# Reading antibody mutations against an alpha/beta hydrolase

The target, an alpha/beta hydrolase from Rhodobacterales, possibly a single domain: MQAGFETLNGKAFFVRRWGDPALPPLLMLHGFPEYGGAWQELAERLCHRFYCIAPDQRGYGQSWAPQDVGDYATSRLVADMADLIPSSGAPVTVLGHDWGAAVAYGLAMFRPNLVSRLIIANGVHPVPFQRALAAGGPQAAASQYNRRPAARRIGGRSNGQ

The starting antibody Fv: VH: EVKLEESGGGLVQPGGSMKLSCVASGITFSNDWMSWVRQSPEKGLEWVAEIKNKPQGYATHYAASVKGRFTISRDDSKSSVYLQMNNLRPEDTGIYYCTTPFSYPELKDYWGQGTSLTVSS VL: DIVLTQSPASLAVSLGQRATISCRASESLSHYGFNLLNWFQQRPGQPPKLLIYAASNLASGVPARFSGSGSGTDFSLNIHPMEEDDTAMYFCQQINFGSKTFGGGTKLEIK

The two are predicted to dock like this:
């Protein structure tokens, strides 16, 4: 596993990577209240077949966490990932869980050249959670302390609880 | 800068065939999806067909009104997209545009100036 | 297919005033927090060009006097202030289902 900071749209994002960069890229997008490290167990099982890439999205983990609620519009999260994908090998297979599913869907619909395959594990988060993250409320604080909900598999369904 | 240039339109009788071509410059053509959109006074703008890039298997999709009659194809070495149109009908009459709806890596579409097709006896 | 109904079919607006164009979809276009509706401008003698994607996001190079709003089935394009170069046809487009469909268009003119 390699981990470090990368600049996306002029801001610092923490990114974890597993496997050989020559393998097909798999972008793994966490949901609420997760972070990129939530993918570790799945990435270790897949890194012999995929180059696994797991960013901490804005407001989570060690990545940049803006204060304004407008900075958490899903289109802005999509723009962060659109800036990440070319350095990881476009197009990618994108896997989204919970809120990450909304970001993955946005990439597939509005940056389709960057996405070879879309995998959705869950639904879309409500707008109130985005507002709480921007305001620095309990959910934003909890995500910065790296809580560890169970990882989800493709085709398997459980609530993001 | 970016240019998409269509050719091959003209007058054709019902039941006839025609092949349209579009040559692109100023973009990384092999990364882009390519589409054909047509326009007529009666029907307005109508999406016709699309073809994806090589990593996405050059997958094609067609509007129901043309499926089975039209074939979209591309040649990345010539930066060209084509539309083979068979069994043409008067309702296929219009201006045919070649377009890239979201050219990588920008948030901008590109369109050609269009080529005119008239299907009439 | 999803049907898009634009209104009005034609609109005349004085320079500097606000123009509002509506688009209604026969089914919801809201998915995963996105509204899968785009707006295009077509000036006389030119091909269309993208103005707004995902209901409210400006495409590259589009001036801020253009804005989009709405969700689900009801969407609006606003132009304020109206300028001479805004005389054009305006089309909404949905991208959600197998075929991509356009609205019938709205002709916008200077009054």
């Amino acid at each position: 596993m390699q981990a470090g900071f990368e600049t996306l749209n002029g801001k610092a994002f923490f990114v974890r990577r597993w496997g050989d960069p020559a393998l097909p890229p798999l972008l793994m997008l966490h949901g609420f209240p997760e972070y990129g490290g939530a993918w570790q167990e799945l990435a270790e099982r897949l890194c012999h077949r995929f180059y696994c890439i797991a960013p901490d999205q804005r407001g989570y983990g060690q990545s940049w966490a803006p204060q304004d609620v407008g900075d958490y519009a899903t289109s802005r999260l999509v723009a962060d990932m659109a800036d990440l994908i070319p350095s990881s090998g476009a197009p990618v297979t994108v896997l989204g869980h919970d809120w990450g599913a909304a970001v993955a869907y946005g990439l597939a619909m509005f940056r389709p050249n960057l996405v070879s395959r879309l995998i959705i594990a869950n639904g879309v988060h409500p707008v109130p959670f985005q507002r709480a993250l921007a305001a620095g409320g309990p959910q934003a604080a909890a995500s910065q302390y790296n809580r560890r909900p169970a990882a989800r598999r493709i085709g398997g369904r459980s609530n993001g609880q | 800068e970016v240019k998409l240039e269509e050719s091959g339109g003209g007058l054709v009788q019902p039941g006839g065939s025609m092949k349209l071509s579009c040559v692109a410059s100023g973009i990384t053509f092999s990364n882009d999806w390519m589409s054909w959109v047509r326009q007529s006074p009666e029907k307005g703008l109508e999406w016709v067909a699309e073809i994806k890039n090589k990593p996405q298997g050059y997958a094609t999709h067609y509007a129901a009104s043309v499926k089975g009659r039209f074939t979209i194809s591309r040649d990345d070495s010539k930066s060209s997209v084509y539309l083979q149109m068979n069994n043409l009908r008067p309702e296929d009459t219009g201006i045919y545009y070649c377009t890239t709806p979201f050219s990588y890596p920008e948030l901008k579409d590109y369109w050609g100036q269009g080529t005119s097709l008239t299907v009439s006896s | 297919d999803i049907v898009l109904t634009q209104s009005p079919a034609s609109l005349a607006v004085s320079l500097g005033q606000r123009a509002t164009i509506s688009c209604r979809a026969s089914e919801s276009l809201s998915h995963y927090g996105f509204n899968l509706l785009n707006w295009f401008q077509q000036r006389p003698g030119q091909p269309p060009k993208l103005l707004i994607y995902a209901a409210s996001n400006l495409a590259s190079g589009v001036p801020a006097r253009f804005s989009g709003s709405g969700s689900g089935t009801d969407f609006s394009l606003n132009i304020h202030p109206m300028e001479e170069d805004d005389t054009a046809m305006y089309f909404c487009q949905q991208i959600n289902f197998g075929s991509k469909t356009f609205g019938g268009g709205t002709k916008l003119e200077i009054k």

The light chain begins against a helical, largely hydrophobic surface that includes the target's Tyr105, Met109 and Phe110. The heavy chain meets the adjoining stretch from Arg111 to Ser116. Antibody residues are marked heavy or light and numbered sequentially along each chain; unmarked residues belong to the target.

All structures and binding outcomes here are computed predictions, with no assay behind them. Each variant is compared with the working design, the best one so far.

## 1. Heavy 56, light 34 and light 98

What happens with arginine in place of heavy Gln56, tryptophan in place of light Phe34 and serine in place of light Gly98? The glutamine hydrogen-bonds to the backbone of Pro112 and Val115 and touches Ser116. The phenylalanine rests against Thr74, Tyr105, Gly106 and Phe110, and the glycine has no stable contact.

Prediction: The effect is strongly positive, and this becomes the working design. In a shifted pose, light Trp34 keeps the old contacts, adds Ser75 and Val78, and hydrogen-bonds to the Ala102 backbone. Heavy Arg56 bonds to the backbone of Ala108 and Val115, while light Ser98 finds no partner. This variant alone cannot apportion the credit.

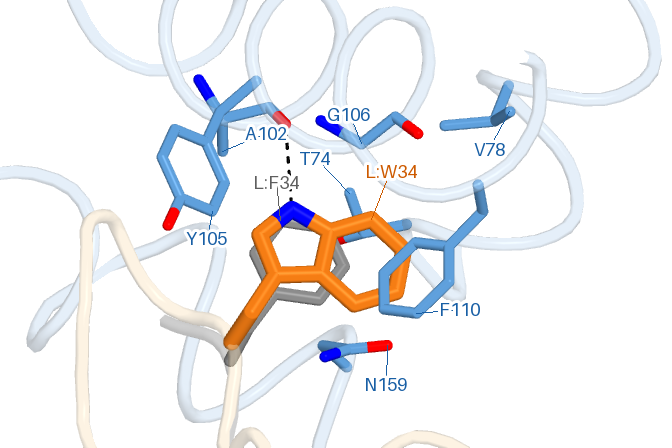
Tryptophan in place of light Phe34 near Val78, Ala102, Tyr105 and Phe110, with the old binder laid onto the new pose: old side chain gray, new one orange, target blue. In every panel, a dashed line is a polar contact in that particular model; the description keeps to bonds found in a majority of the models.

## 2. Light 34

How does histidine fare in place of light Trp34, which lies in CDR-L1 among Val78, Tyr105 and Phe110 and bonds to Ala102?

Prediction: The effect is strongly negative, and no reliable pose emerges. Histidine also offers a ring NH, but is probably too small and polar for this hollow.

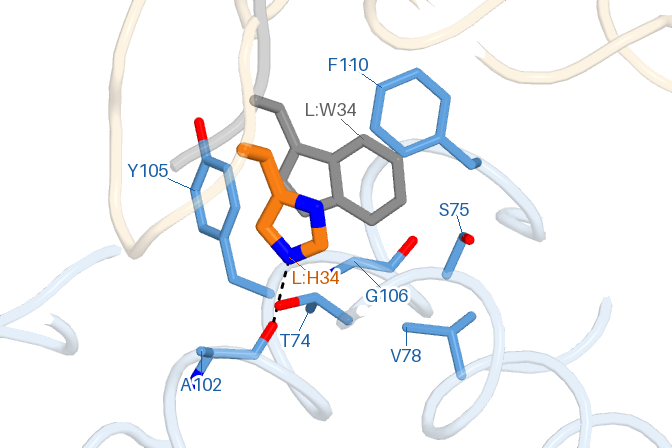
Histidine in place of light Trp34, with Val78, Ala102 and Tyr105.

## 3. Light 34

What about tyrosine in place of light Trp34, facing the same hollow and the Ala102 backbone?

Prediction: Again the effect is strongly negative, with the binder's placement uncertain. Tyrosine can donate a hydrogen bond, but from the tip of a narrower ring, which may be the wrong geometry.

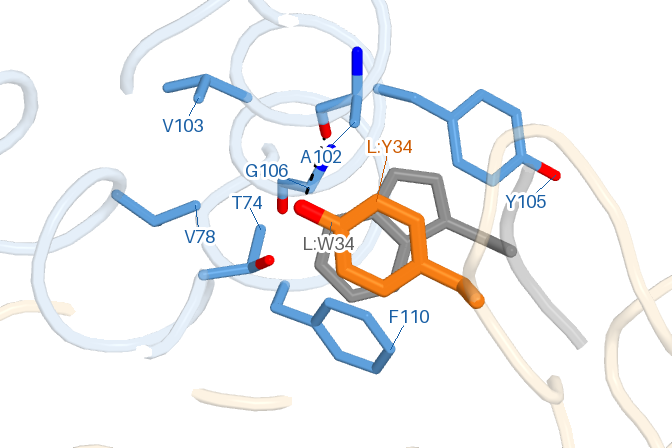
Tyrosine in place of light Trp34, with Ala102, Val103 and Tyr105.

## 4. Light 34

And phenylalanine in place of light Trp34, returning the starting residue to the site beside Tyr105 and Phe110?

Prediction: This reversal has a large negative effect and leaves no trustworthy pose. It isolates tryptophan's importance in the working design, probably as a broad ring combined with a well-placed hydrogen-bond donor.

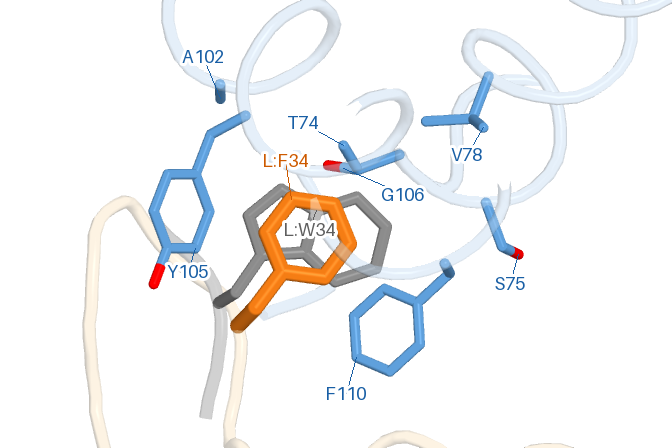
Phenylalanine in place of light Trp34, with Val78, Tyr105 and Phe110.

## 5. Heavy 31, light 53 and light 97

What follows from serine in place of heavy Asn31, phenylalanine in place of light Tyr53 and leucine in place of light Phe97? The asparagine grazes Asn113, the framework tyrosine meets Phe110, and the CDR-L3 phenylalanine covers Tyr105, Ala108 and Met109.

Prediction: The effect is sharply negative. The pose moves, and the first two positions keep their partners, but light Leu97 loses steady contact. That lost hydrophobic cover is a plausible cause, though it is not tested separately.

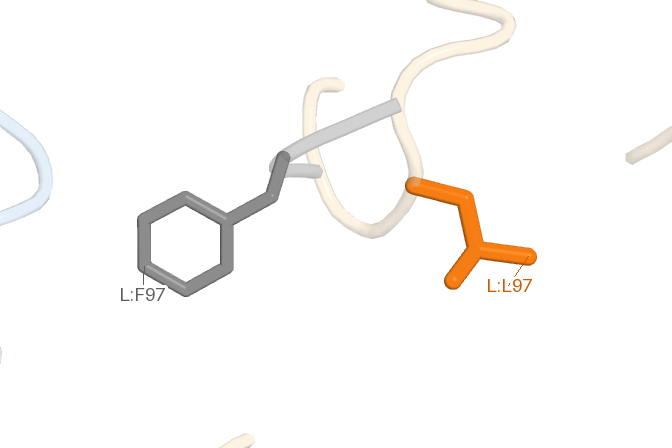
Leucine in place of light Phe97, the old binder laid onto the new pose, with no target residue near enough to draw.

## 6. Heavy 56

What does valine do in place of heavy Arg56, the CDR-H2 residue bonded to the backbone of Ala108 and Val115?

Prediction: The effect is about neutral, and arginine stays. Valine gives up those bonds and leans on Ser116 as the pose adjusts, suggesting that the bonds are dispensable here.

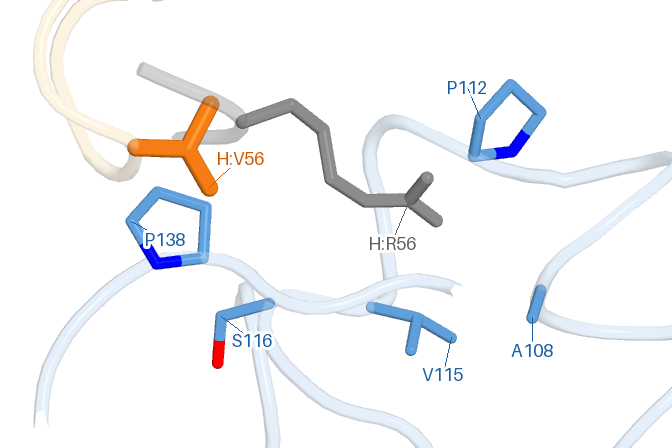
Valine in place of heavy Arg56, with Ala108, Val115 and Ser116.

## 7. Heavy 56, light 34 and light 96

Suppose glutamine goes in place of heavy Arg56, phenylalanine in place of light Trp34 and threonine in place of light Asn96: what then? The arginine bonds to Ala108 and Val115, the tryptophan fills its hollow, and the asparagine brushes Met109.

Prediction: A large negative effect results, without a dependable pose. Losing tryptophan could suffice, as in variant 4, so little can be learned about the other mutations.

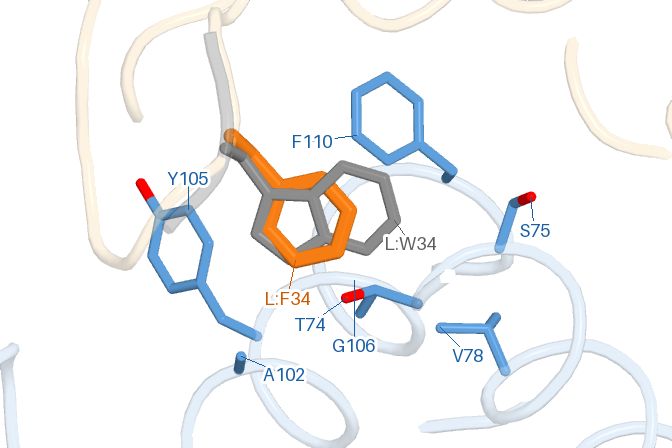
Phenylalanine in place of light Trp34, with Thr74, Ala102 and Tyr105.

## 8. Heavy 33, heavy 104 and light 57

How does the design respond to leucine in place of heavy Trp33, lysine in place of heavy Tyr104 and arginine in place of light Asn57? The tryptophan touches Pro112, the tyrosine lies against Asn113 and Leu114, and the asparagine hydrogen-bonds to Ser75.

Prediction: The net effect is neutral, and none is kept. In a shifted pose, heavy Leu33 still meets Pro112, now joined by heavy Phe102. Light Arg57 retains the Ser75 bond, and heavy Lys104 only skims Pro86 and Leu114. These positions may be tolerant, or gains and losses may cancel.

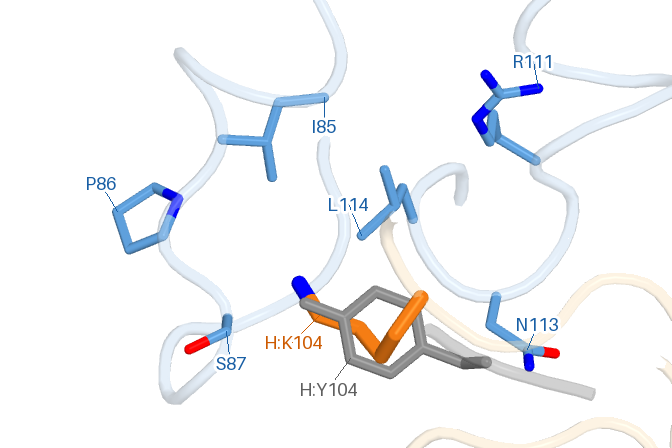
Lysine in place of heavy Tyr104, with Pro86, Asn113 and Leu114.

## 9. Heavy 102, light 53 and light 57

What comes of leucine in place of heavy Phe102, arginine in place of light Tyr53 and glycine in place of light Asn57? Both aromatic residues press on Phe110, and the asparagine bonds to Ser75.

Prediction: The effect is heavily negative, and the pose is uncertain. Stripping rings from around Phe110 may be responsible, but glycine also removes the side chain that reaches Ser75.

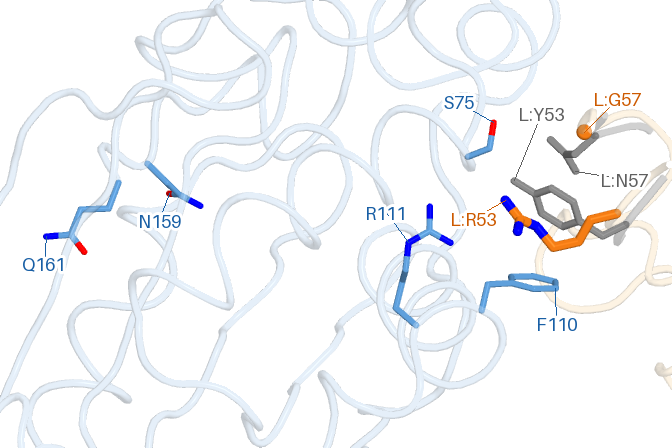
Arginine in place of light Tyr53 and glycine in place of light Asn57, with Ser75, Phe110 and Arg111.

## 10. Heavy 52, heavy 107 and light 34

What of arginine in place of heavy Lys52, valine in place of heavy Leu107 and phenylalanine in place of light Trp34? The lysine has no regular partner, the leucine lies along Arg111, and the tryptophan sits beside Tyr105.

Prediction: The effect is strongly negative, with no convincing pose. The missing tryptophan is again the simplest explanation, and the heavy mutations do not make up for it.

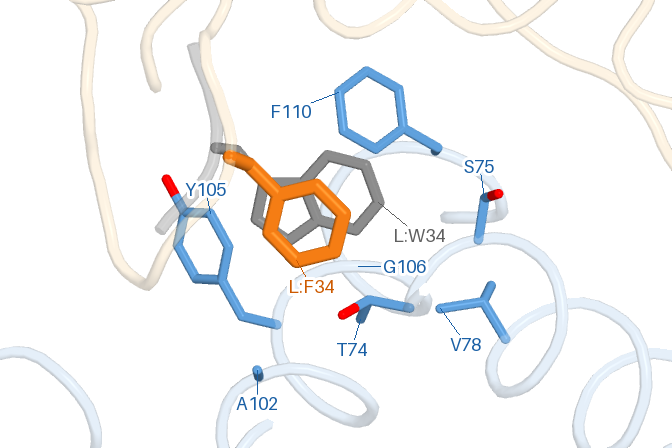
Phenylalanine in place of light Trp34, with Ser75, Gly106 and Phe110.

## 11. Light 31

How does lysine perform in place of light His31, a CDR-L1 residue resting on Tyr105?

Prediction: The effect is positive, and lysine joins the working design. It still rests on Tyr105, where a long, positively charged chain may suit the aromatic face. As the pose shifts, heavy Asn53 bonds to the Pro112 backbone, but light Leu36 leaves Met109 and light Phe97 leaves Tyr105 and Met109. The contacts do not clearly explain the gain.

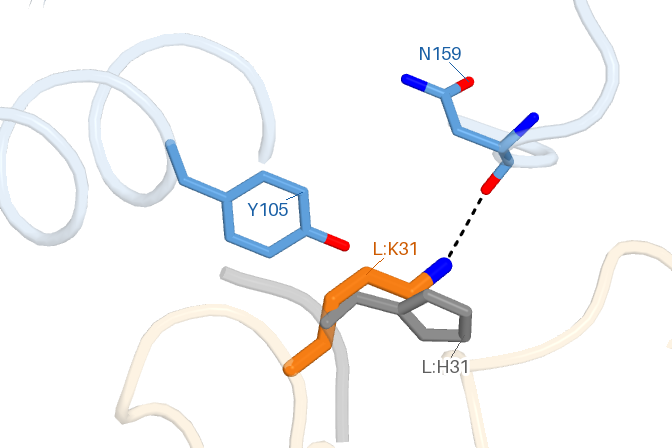
Lysine in place of light His31, with Tyr105 and Asn159.

## 12. Heavy 32, 33 and 103

What results from asparagine in place of heavy Asp32, serine in place of heavy Trp33 and proline in place of heavy Ser103? Only the tryptophan currently has a steady contact, with Pro112.

Prediction: Together they have a positive effect, and all are carried forward. Heavy Asn32 hydrogen-bonds to Asn113, heavy Pro103 grazes it, and heavy Ser33 has no stable contact. In the new pose, heavy Arg56 and heavy Phe102 meet Pro112, and the heavy Pro105 backbone bonds to Arg111. Contacts from heavy Asn31, heavy Asn53 and heavy Tyr104 to Asn113, Pro112 and Arg111, respectively, drop away. A smaller side chain and a stiffer CDR-H3 may help the loops resettle, but no mutation is isolated.

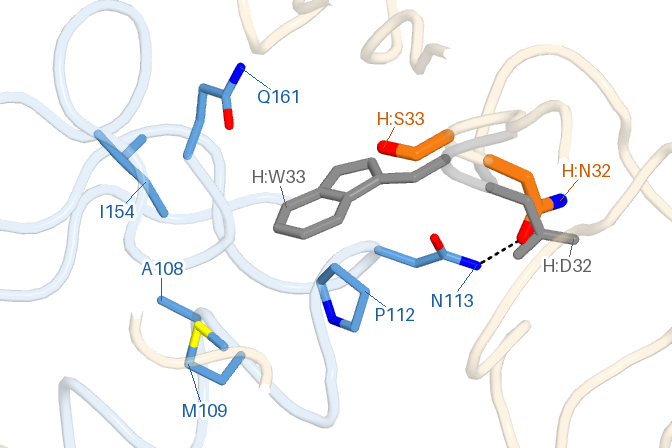
Serine in place of heavy Trp33 and asparagine in place of heavy Asp32, with Met109, Pro112 and Asn113.

## 13. Heavy 101

What changes with leucine in place of heavy Pro101, a CDR-H3 residue just within reach of Pro112?

Prediction: The effect is positive, and the working design takes the leucine. It too hardly meets Pro112, so the benefit is probably indirect, through loop shape. The pose moves, bringing light Leu36 onto Met109 and light Phe97 onto Tyr105 and Ala108, while heavy Pro55 leaves Ser116.

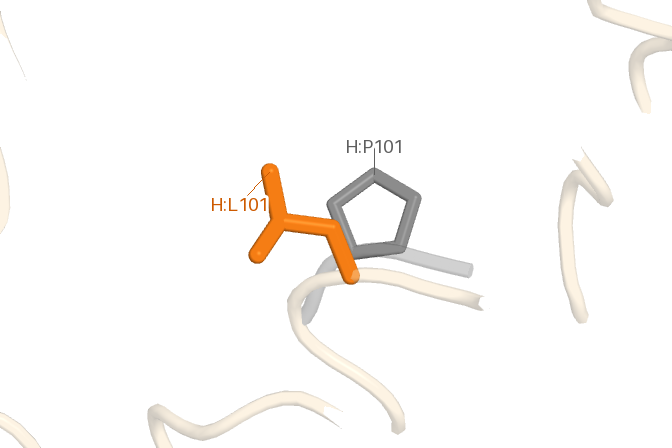
Leucine in place of heavy Pro101, with no target residue near enough to draw.

## 14. Heavy 32, 56 and 104

How about tyrosine in place of heavy Asn32, phenylalanine in place of heavy Arg56 and phenylalanine in place of heavy Tyr104? The asparagine bonds to Asn113, the arginine bonds to Ala108 and Val115 and touches Pro112, and the tyrosine meets Pro86, Asn113 and Leu114.

Prediction: The effect is steeply negative. Heavy Tyr32 only brushes Asn113, heavy Phe56 lies against Pro91, Asn113, Val115 and Ser116, and heavy Phe104 meets Ala90 and Leu114. The shift also pulls heavy Leu107 off Phe110 and light Phe97 off Leu118. Since valine is tolerated at heavy 56, new bulk or the lost Asn113 bond seems a likelier cause than losing arginine's bonds.

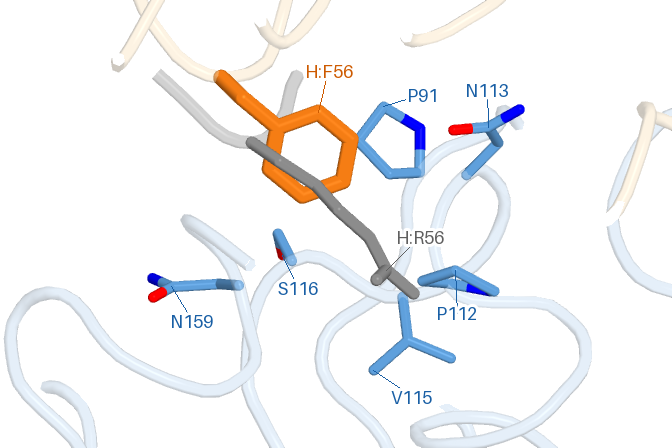
Phenylalanine in place of heavy Arg56, the old binder laid onto the new pose, with Pro91, Asn113, Val115 and Ser116.

## 15. Heavy 105

What does tryptophan bring in place of heavy Pro105, whose backbone hydrogen-bonds to Arg111 from CDR-H3?

Prediction: It brings a large negative effect. The bond disappears and the ring finds no steady partner, while heavy Arg56 trades the Ala108 backbone for that of Pro112. Proline probably holds the loop so that its carbonyl faces Arg111.

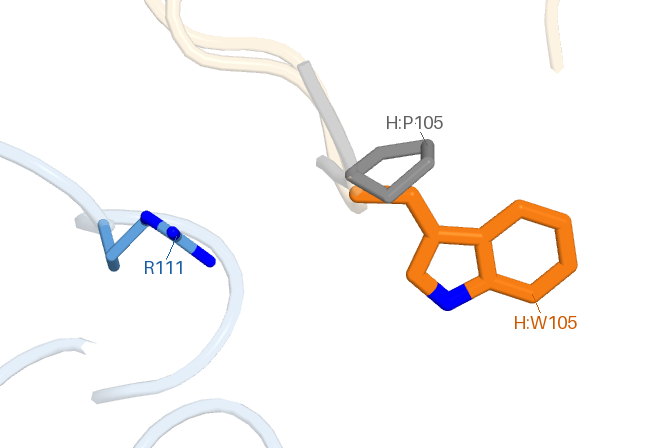
Tryptophan in place of heavy Pro105, with Arg111.

## 16. Heavy 105

How does tyrosine compare in place of heavy Pro105, with its backbone bond to Arg111?

Prediction: This effect is also strongly negative. The bond is lost, and tyrosine takes over Pro86 from heavy Tyr104 as the pose shifts. Heavy Arg56 gains a Pro112 backbone bond, but heavy Leu107 leaves Phe110 and light Phe97 leaves Tyr105. Loop shape again seems to outweigh an added ring.

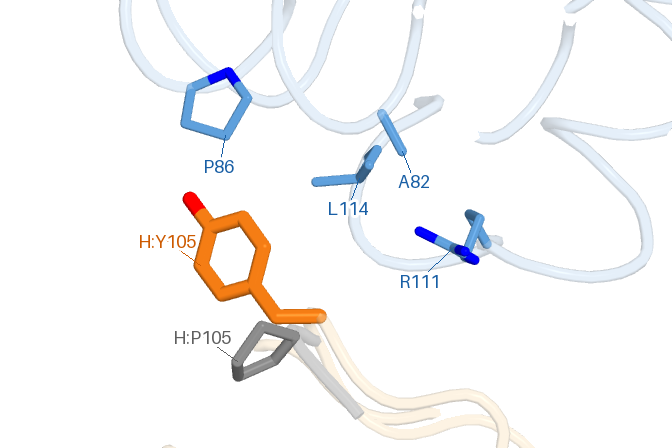
Tyrosine in place of heavy Pro105, with Ala82, Pro86, Arg111 and Leu114.

## 17. Heavy 32

What is the effect of glutamine in place of heavy Asn32, the CDR-H1 residue bonded to Asn113?

Prediction: It is essentially neutral, so asparagine remains. The longer amide keeps the bond, suggesting some freedom in length. Heavy Tyr104 trades its Asn113 contact for a bond to the Ala82 backbone, heavy Pro55 regains Ser116, and heavy Leu107 loses Phe110.

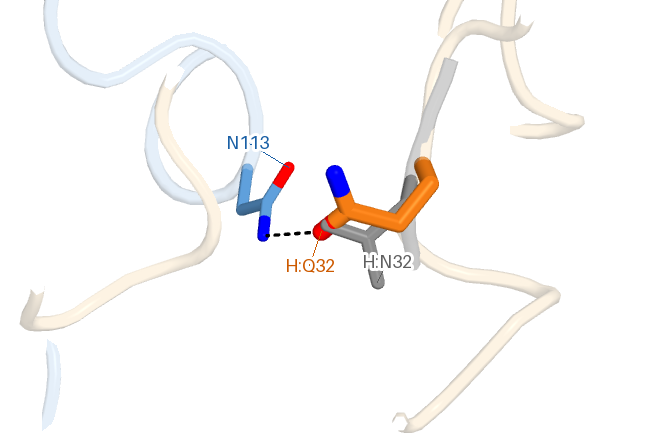
Glutamine in place of heavy Asn32, with Asn113.

## The resulting design

Variant 13 is the best overall, far ahead of the start in predicted binding and with a confidently modelled interface. It carries heavy Asn32, Ser33, Arg56, Leu101 and Pro103, and light Lys31, Trp34 and Ser98.

Its sequence: VH: EVKLEESGGGLVQPGGSMKLSCVASGITFSNNSMSWVRQSPEKGLEWVAEIKNKPRGYATHYAASVKGRFTISRDDSKSSVYLQMNNLRPEDTGIYYCTTLFPYPELKDYWGQGTSLTVSS VL: DIVLTQSPASLAVSLGQRATISCRASESLSKYGWNLLNWFQQRPGQPPKLLIYAASNLASGVPARFSGSGSGTDFSLNIHPMEEDDTAMYFCQQINFSSKTFGGGTKLEIK

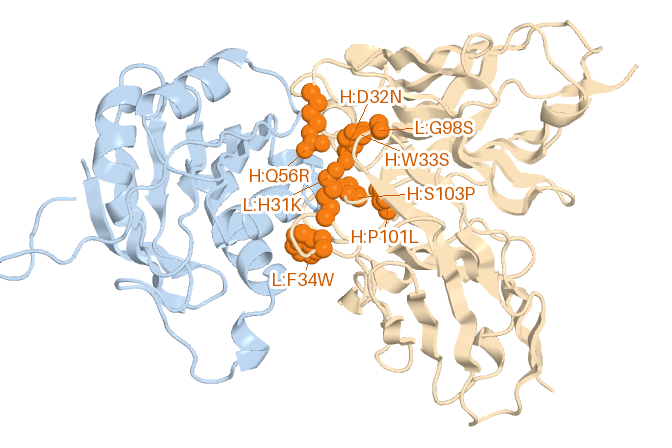
The final complex, target pale blue and binder pale orange, with side chains that differ from the start as orange spheres.

## What this target wants

The predictions most clearly favor tryptophan at light 34, lodged among Val78, Tyr105 and Phe110 and bonded to the Ala102 backbone. Lysine is preferred to histidine at light 31, beside Tyr105. Hydrophobic side chains cover the surface from Tyr105 to Phe110, including light Tyr32, Leu36, Tyr53, Ile95 and Phe97 and heavy Phe102 and Leu107, though their individual worth is untested.

Along Arg111 to Asn113, the predictions favor leucine at heavy 101 and proline at heavy 105, probably for loop shape, and either amide serves at heavy 32. Heavy 56 accepts arginine or valine.

They argue against smaller rings at light 34 and bulky aromatics at heavy 105. With less certainty, because those mutations come in groups, they also discourage removing rings from light 53, light 97 and heavy 102, or adding them at heavy 32 and heavy 56.